Side-chain changes in a minibinder against a Caulobacter DUF11 protein

The target was a DUF11 domain-containing protein from an unclassified Caulobacter, possibly a single domain of it.

Target sequence: MGLVIGAPFGWLAKPPPKIIKPTTVRAAVGLPVEVSRGFPQGEEIIFTVRVRNKTPRVFASVEASCAFVDVTGAVLGSGSQSWSAVGLDQTVVGTIRAPALLGTTKAECQARGE

Starting minibinder: MTLEEALAEMERIEDRKMRAMEGYSERARRIARRRMDRLYDHFEEVMRRAESADERRQIMREYERNMDEIHNDAFKEDYRERQ

Folding the sequences together gives this model.
Amino acid sequence: MGLVIGAPFGWLAKPPPKIIKPTTVRAAVGLPVEVSRGFPQGEEIIFTVRVRNKTPRVFASVEASCAFVDVTGAVLGSGSQSWSAVGLDQTVVGTIRAPALLGTTKAECQARGE
Amino acid sequence: MTLEEALAEMERIEDRKMRAMEGYSERARRIARRRMDRLYDHFEEVMRRAESADERRQIMREYERNMDEIHNDAFKEDYRERQ
Repeated sequence: MGLVIGAPFGWLAKPPPKIIKPTTVRAAVGLPVEVSRGFPQGEEIIFTVRVRNKTPRVFASVEASCAFVDVTGAVLGSGSQSWSAVGLDQTVVGTIRAPALLGTTKAECQARGE
Repeated sequence: MTLEEALAEMERIEDRKMRAMEGYSERARRIARRRMDRLYDHFEEVMRRAESADERRQIMREYERNMDEIHNDAFKEDYRERQ
């Protein structure tokens, strides 16, 4: 029975009859992410994010998700960036933007690969 | 791509953008130049932290994309001023 979060067992979940198994869900893997200080540009604040794949796995996709926070830590909004086909030891770089009027002082980011 | 090559290319990209805007209004050009200079300073800092040539190429793509956005904003500002 896999490590599936779901309940059936099958596995699907189709008990009595001829049904099935956990779906083929690839587990997402947390990846280290570095995020820059914010840089004002026009009506936005830009953050540069870097994600390095230090695992022995090639990811079909990588996503960095960031919460924009103020000086108190309150979440004011969010943004994300994604990359495809991230190989071994590859670093990917992108930018994420927050509206300048939100009062964002930094971005707190997490990255995941699938 | 070495750091020196990357910084030189960033300068060439900014120069090319400024030449492309020579026909825009003075206000549009002034705002765009200020924004491009600040963007350059930010990306220089990011570029200096890069650890490989591949990473520098990715940073260059992001830099150029952001320069394109500043140019597009300047185009819109110039168009509005001609109305």

All the structures and outcomes here were predicted by a model, and none was tested experimentally.

The first variant carried E62F and R65F in the binder's third helix. Glu62 had rested on the target's Val93 and Gly94 and hydrogen-bonded to Thr95, while Arg65 had only grazed Gln81 and Thr95. The pair was predicted to be tolerated, without clear gain, so the starting sequence remained the working design. Phe62 covered target residues Val93 to Thr95 and Phe65 lay against Arg97, so packing may have offset the lost hydrogen bond.

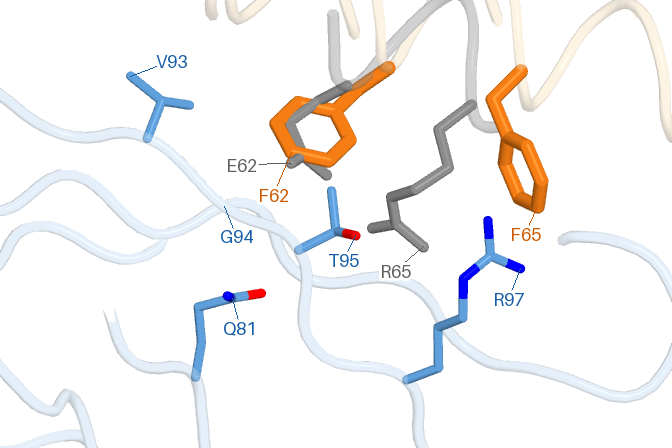
E62F and R65F beside target Gln81, Val93, Gly94, Thr95 and Arg97, with old side chains gray, new ones orange and target residues blue. The close-ups each come from a single predicted structure, whose polar contacts are dashed; the text counts only contacts that most of the models share.

Next, E62W was paired with E55S. Binder Glu55 had lain against the target's Thr91 and formed a salt bridge with Arg50. Predicted affinity was far lower. The model could not place the binder reliably, perhaps because serine gave up the bridge or tryptophan was too bulky.

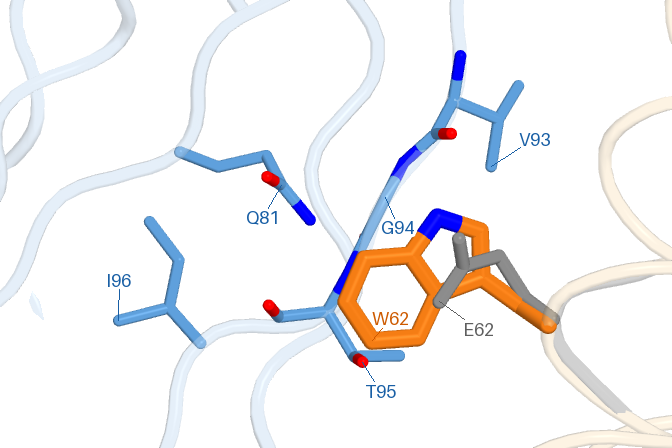
E62W, overlaid on the earlier pose, near target Gln81 and Val93 to Ile96.

E62Q then came with D54T, at a binder aspartate that had brushed the target's Gln90 and Thr91. This variant was much less likely to bind, by the model. No dependable pose emerged. Both changes removed negative charge, which may matter opposite an arginine-rich surface.

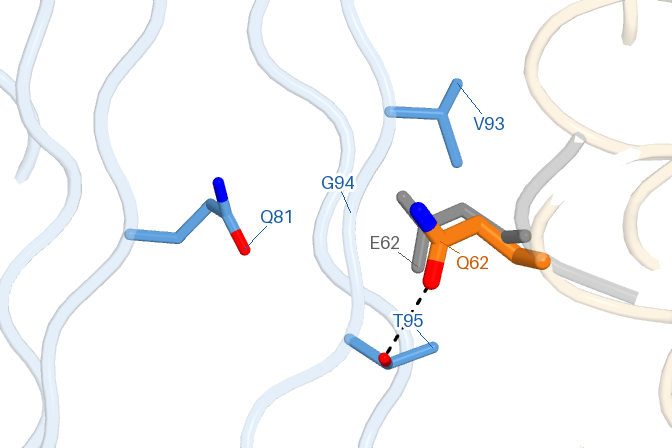
E62Q with target Gln81, Val93, Gly94 and Thr95.

In the binder's second helix, L39A replaced a leucine that had leaned on the target's Phe39, and D41N altered a position without lasting contact. The modelled interaction got much stronger, and this became the working design. Ala39 only skimmed Phe39 and Gln41, but binder Phe43 now reached Phe39 and binder Arg38 met target Pro40, although binder Asn66 lost its hydrogen bond to target Arg97. The smaller side chain plausibly let its neighbours settle closer, though D41N may also have contributed.

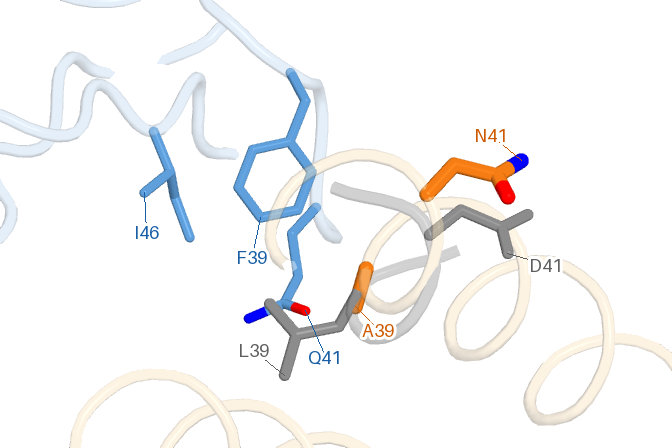
L39A and D41N with target Phe39, Gln41 and Ile46.

V46A and E62D shortened two binder side chains: Val46, which had touched the target's Thr48, and Glu62, which had contacted Gly94 and Thr95. Together they were predicted to impair binding. The binder sat differently, and neither new residue kept a steady contact, suggesting that they were too short to reach the target's strands.

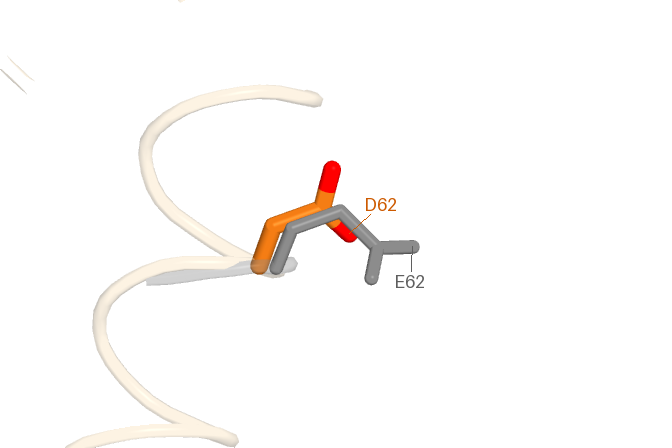
E62D, with the old binder laid onto the new pose.

Another variant combined F43N and E55T. Binder Phe43 had pressed against the target's Phe39 and Thr95, and Glu55 had engaged Arg50 and Thr91. The combination was predicted to be severely damaging. The binder's placement became uncertain, probably reflecting the loss of aromatic packing, the salt bridge, or both.

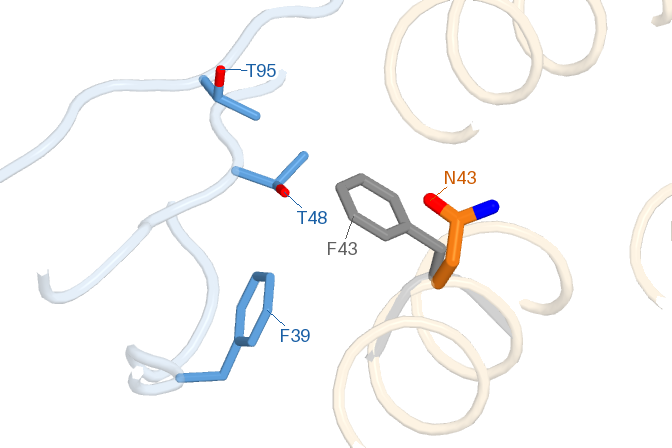
F43N, overlaid on the earlier pose, with target Phe39, Thr48 and Thr95.

E55Q changed that same partner of Arg50, alongside R35P, where the binder's arginine had lightly touched target Gln41 and Gly42. Predicted affinity dropped sharply, and the model offered no trustworthy pose. Glutamine keeps glutamate's length without its charge, and proline can disrupt a helix, so either could have been responsible.

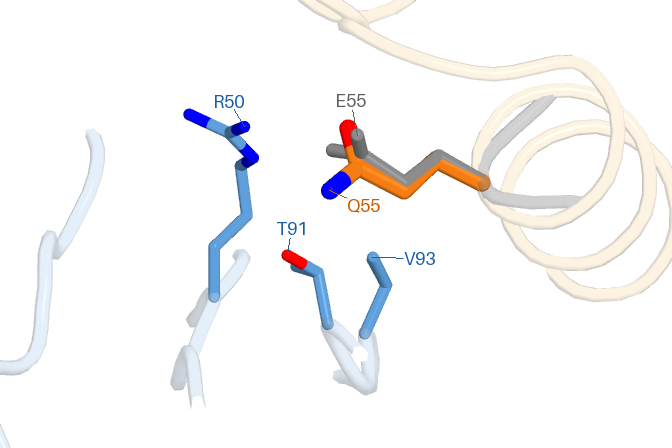
E55Q, overlaid on the earlier pose, with target Arg50, Thr91 and Val93.

Then came E45Q and I59M. Binder Glu45 had formed a salt bridge with the target's Arg37, and Ile59 had sat on its Val93. The modelled interaction got weaker. Met59 reached both Val93 and Thr48, but Gln45 had no steady partner, and binder Gln58 slipped off target Val92. The gains, including a bridge from binder Glu51 to target Arg50, apparently did not repay those losses.

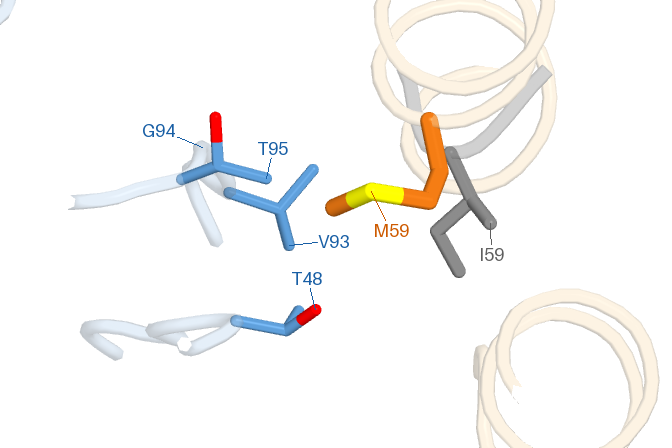
I59M with target Thr48, Val93, Gly94 and Thr95.

F43H altered the binder ring lying against target Phe39 and Thr95, while R49Y replaced an arginine that just reached target Glu34 and Arg50. By the model, binding became far less likely. There was no reliable pose to inspect, but the more polar histidine may have suited Phe39 poorly, or tyrosine its charged neighbours.

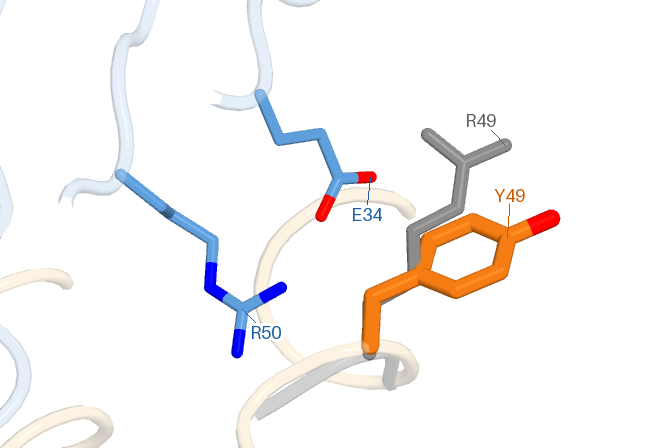
R49Y, overlaid on the earlier pose, with target Glu34 and Arg50.

N66K and E69Y changed two binder residues that had hydrogen-bonded to the target's Gln41. Glu69 had also bridged to target Arg97, while sitting near the like-charged Glu44. The pair was predicted to impair binding greatly, and the pose was left unresolved. Removing an acid and adding a lysine near Arg97 may have turned attraction into repulsion.

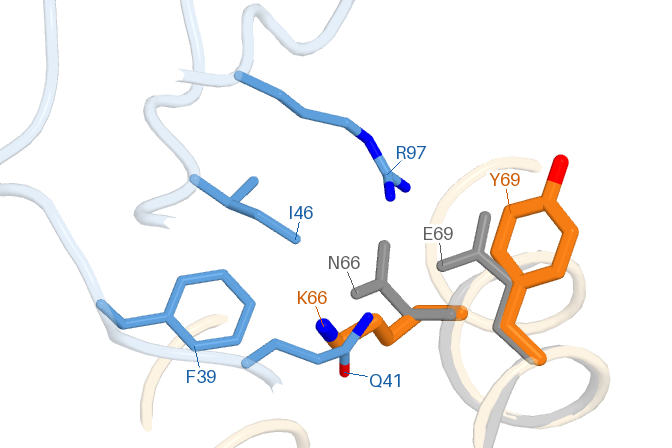
N66K and E69Y, overlaid on the earlier pose, with target Phe39, Gln41, Ile46 and Arg97.

R49E and E55L both lay near the target's Arg50, which binder Arg49 had grazed and Glu55 had held in a salt bridge. Predicted affinity was much lower. Yet Glu49 took over the bridge and added a backbone hydrogen bond, while Leu55 lay on target Thr91 and Val93. These contacts did not explain the loss, though a bridge from position 49 may be no substitute for one from 55.

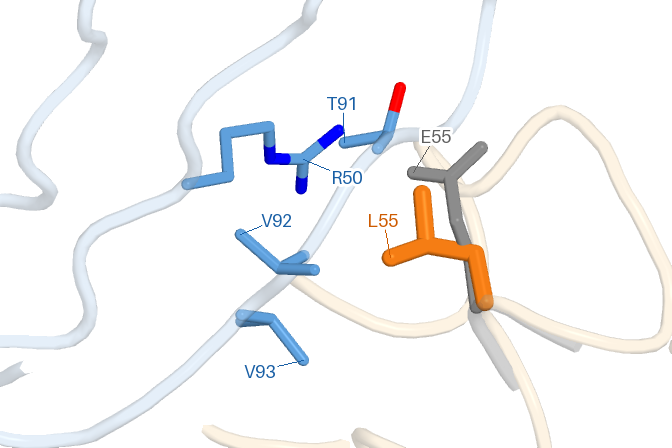
E55L with target Arg50, Thr91, Val92 and Val93.

I13T, in the binder's first helix, was combined with H71R, in its third. Neither old residue had made steady contact with the target. The pair was predicted to be advantageous and joined L39A and D41N in the working design. The new residues had no steady target partners either, so direct contacts did not account for the gain.

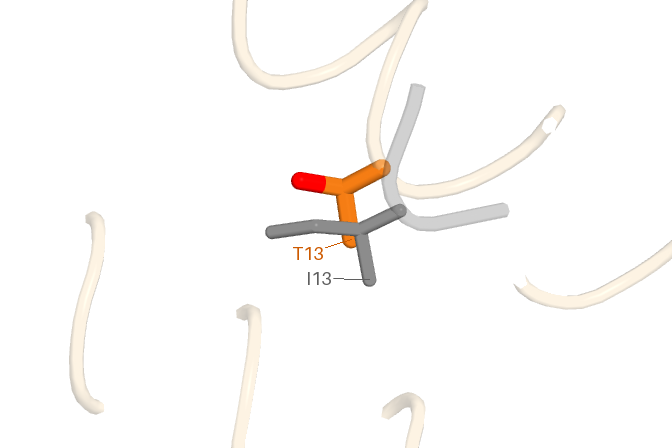
I13T, with no target residue close enough to draw.

E45D shortened the binder's partner for target Arg37. With it, R65E reversed the charge of an arginine that had hydrogen-bonded to target Thr95, close to the like-charged Arg97. This variant was less likely to bind, by the model. Neither new acid held a contact, and binder Arg49 lost a salt bridge it had by then formed with target Glu34. Any relief of repulsion seemed outweighed by the lost polar contacts.

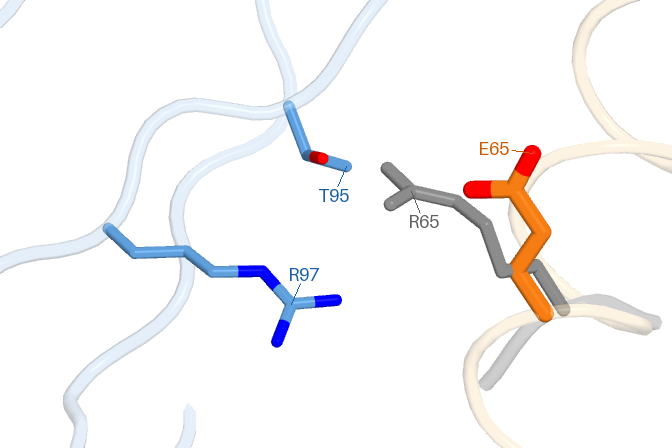
R65E with target Thr95 and Arg97.

A39M and E62A followed. In the working design, Ala39 rested on the target's Phe39, and Glu62 contacted its Gly94 and Thr95. The changes were predicted to be damaging. Met39 still met Phe39 and Ala62 touched target Val93, but Glu62's hydrogen bond was gone. Despite new contacts elsewhere, binder Arg38, Phe43 and Arg49 parted from target Pro40, Phe39 and Glu34, respectively. The first two contacts had arrived with Ala39, suggesting that methionine, like leucine, held the helix away.

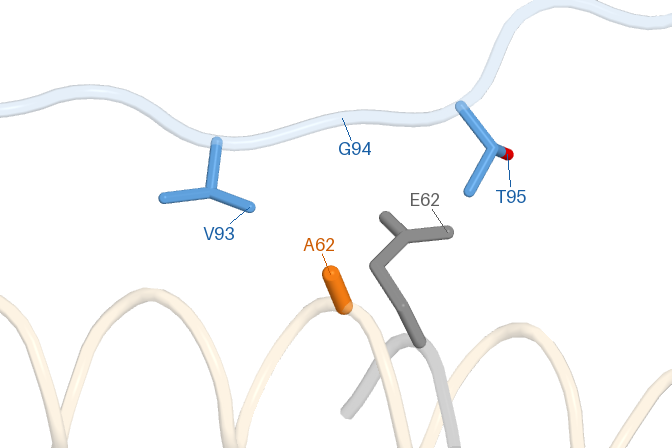
E62A with target Val93, Gly94 and Thr95.

E55D and R65S replaced the binder residues that had bridged to target Arg50 and hydrogen-bonded to target Thr95. The modelled interaction got far weaker, with no convincing placement of the binder. Aspartate preserved the charge, so reach may also matter at position 55, although the serine could share the blame.

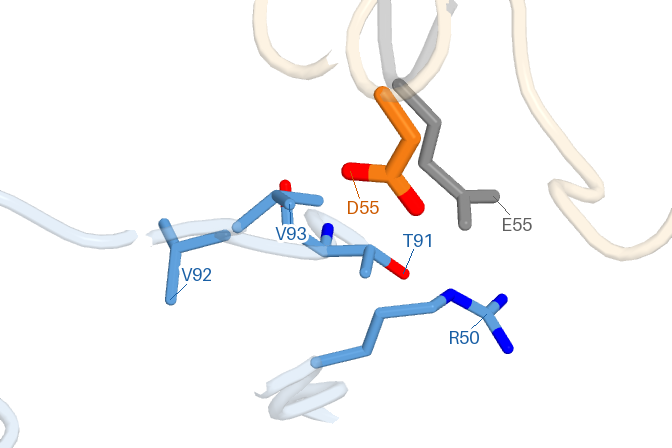
E55D, overlaid on the earlier pose, with target Arg50, Thr91, Val92 and Val93.

D54N was paired with N66D. Binder Asp54 had skimmed the target's Gln90 and Thr91, and Asn66 had hydrogen-bonded to its Gln41. Predicted affinity fell steeply. Asn54 made the same light contacts, while Asp66 kept the hydrogen bond and added a salt bridge to target Arg97. Gln41 lost its bond to binder Glu69 but gained one from binder Arg35. These contacts gave no clear reason for so large a fall.

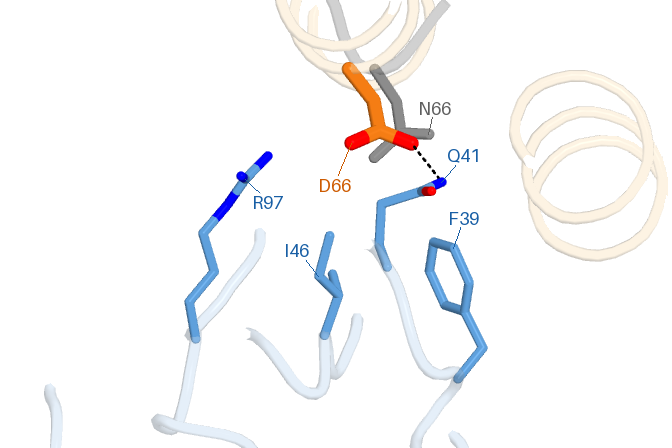
N66D with target Phe39, Gln41, Ile46 and Arg97.

The best design overall carried I13T, L39A, D41N and H71R. Its predicted affinity was far higher than the starting design's, and the model was confident of its interface.

Final sequence: MTLEEALAEMERTEDRKMRAMEGYSERARRIARRRMDRAYNHFEEVMRRAESADERRQIMREYERNMDEIRNDAFKEDYRERQ

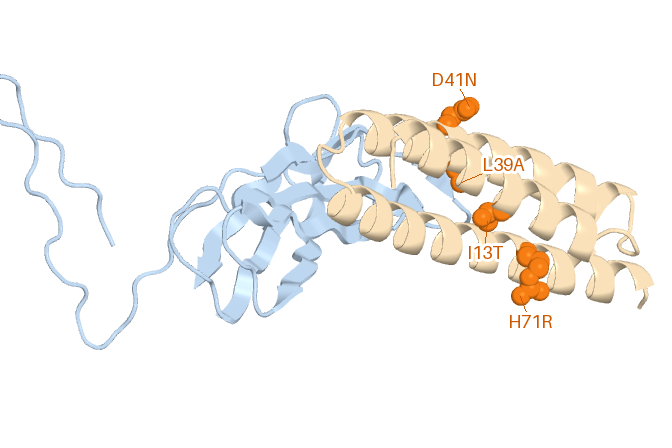
The final complex, with the target pale blue, the binder pale orange and the changed side chains as orange spheres.

Taken together, the predictions favored two binder helices laid against the target's strands. Around target Phe39, they preferred a small residue at binder position 39, flanked by Arg38 and the rings of His42 and Phe43. The binder's hydrophobic Val46 and Ile59 covered target Thr48 and Val93. Polar binder residues supplied hydrogen bonds: Gln58 to the target's backbone, Glu62 and Arg65 to its Thr95, and Asn66 and Glu69 to its Gln41. Binder glutamates 45, 51, 55 and 69 paired with target Arg37, Arg52, Arg50 and Arg97, respectively.

Because changes always came in pairs, no single effect was isolated. The clearest warning was against replacing binder Glu55, since every such variant had much lower predicted affinity. The predictions also disfavored variants with bulk at binder position 39, polar residues at 43, or shortened or neutralized interface glutamates, although phenylalanines at 62 and 65 were tolerated together. Even a new salt bridge was no assurance of better predicted binding.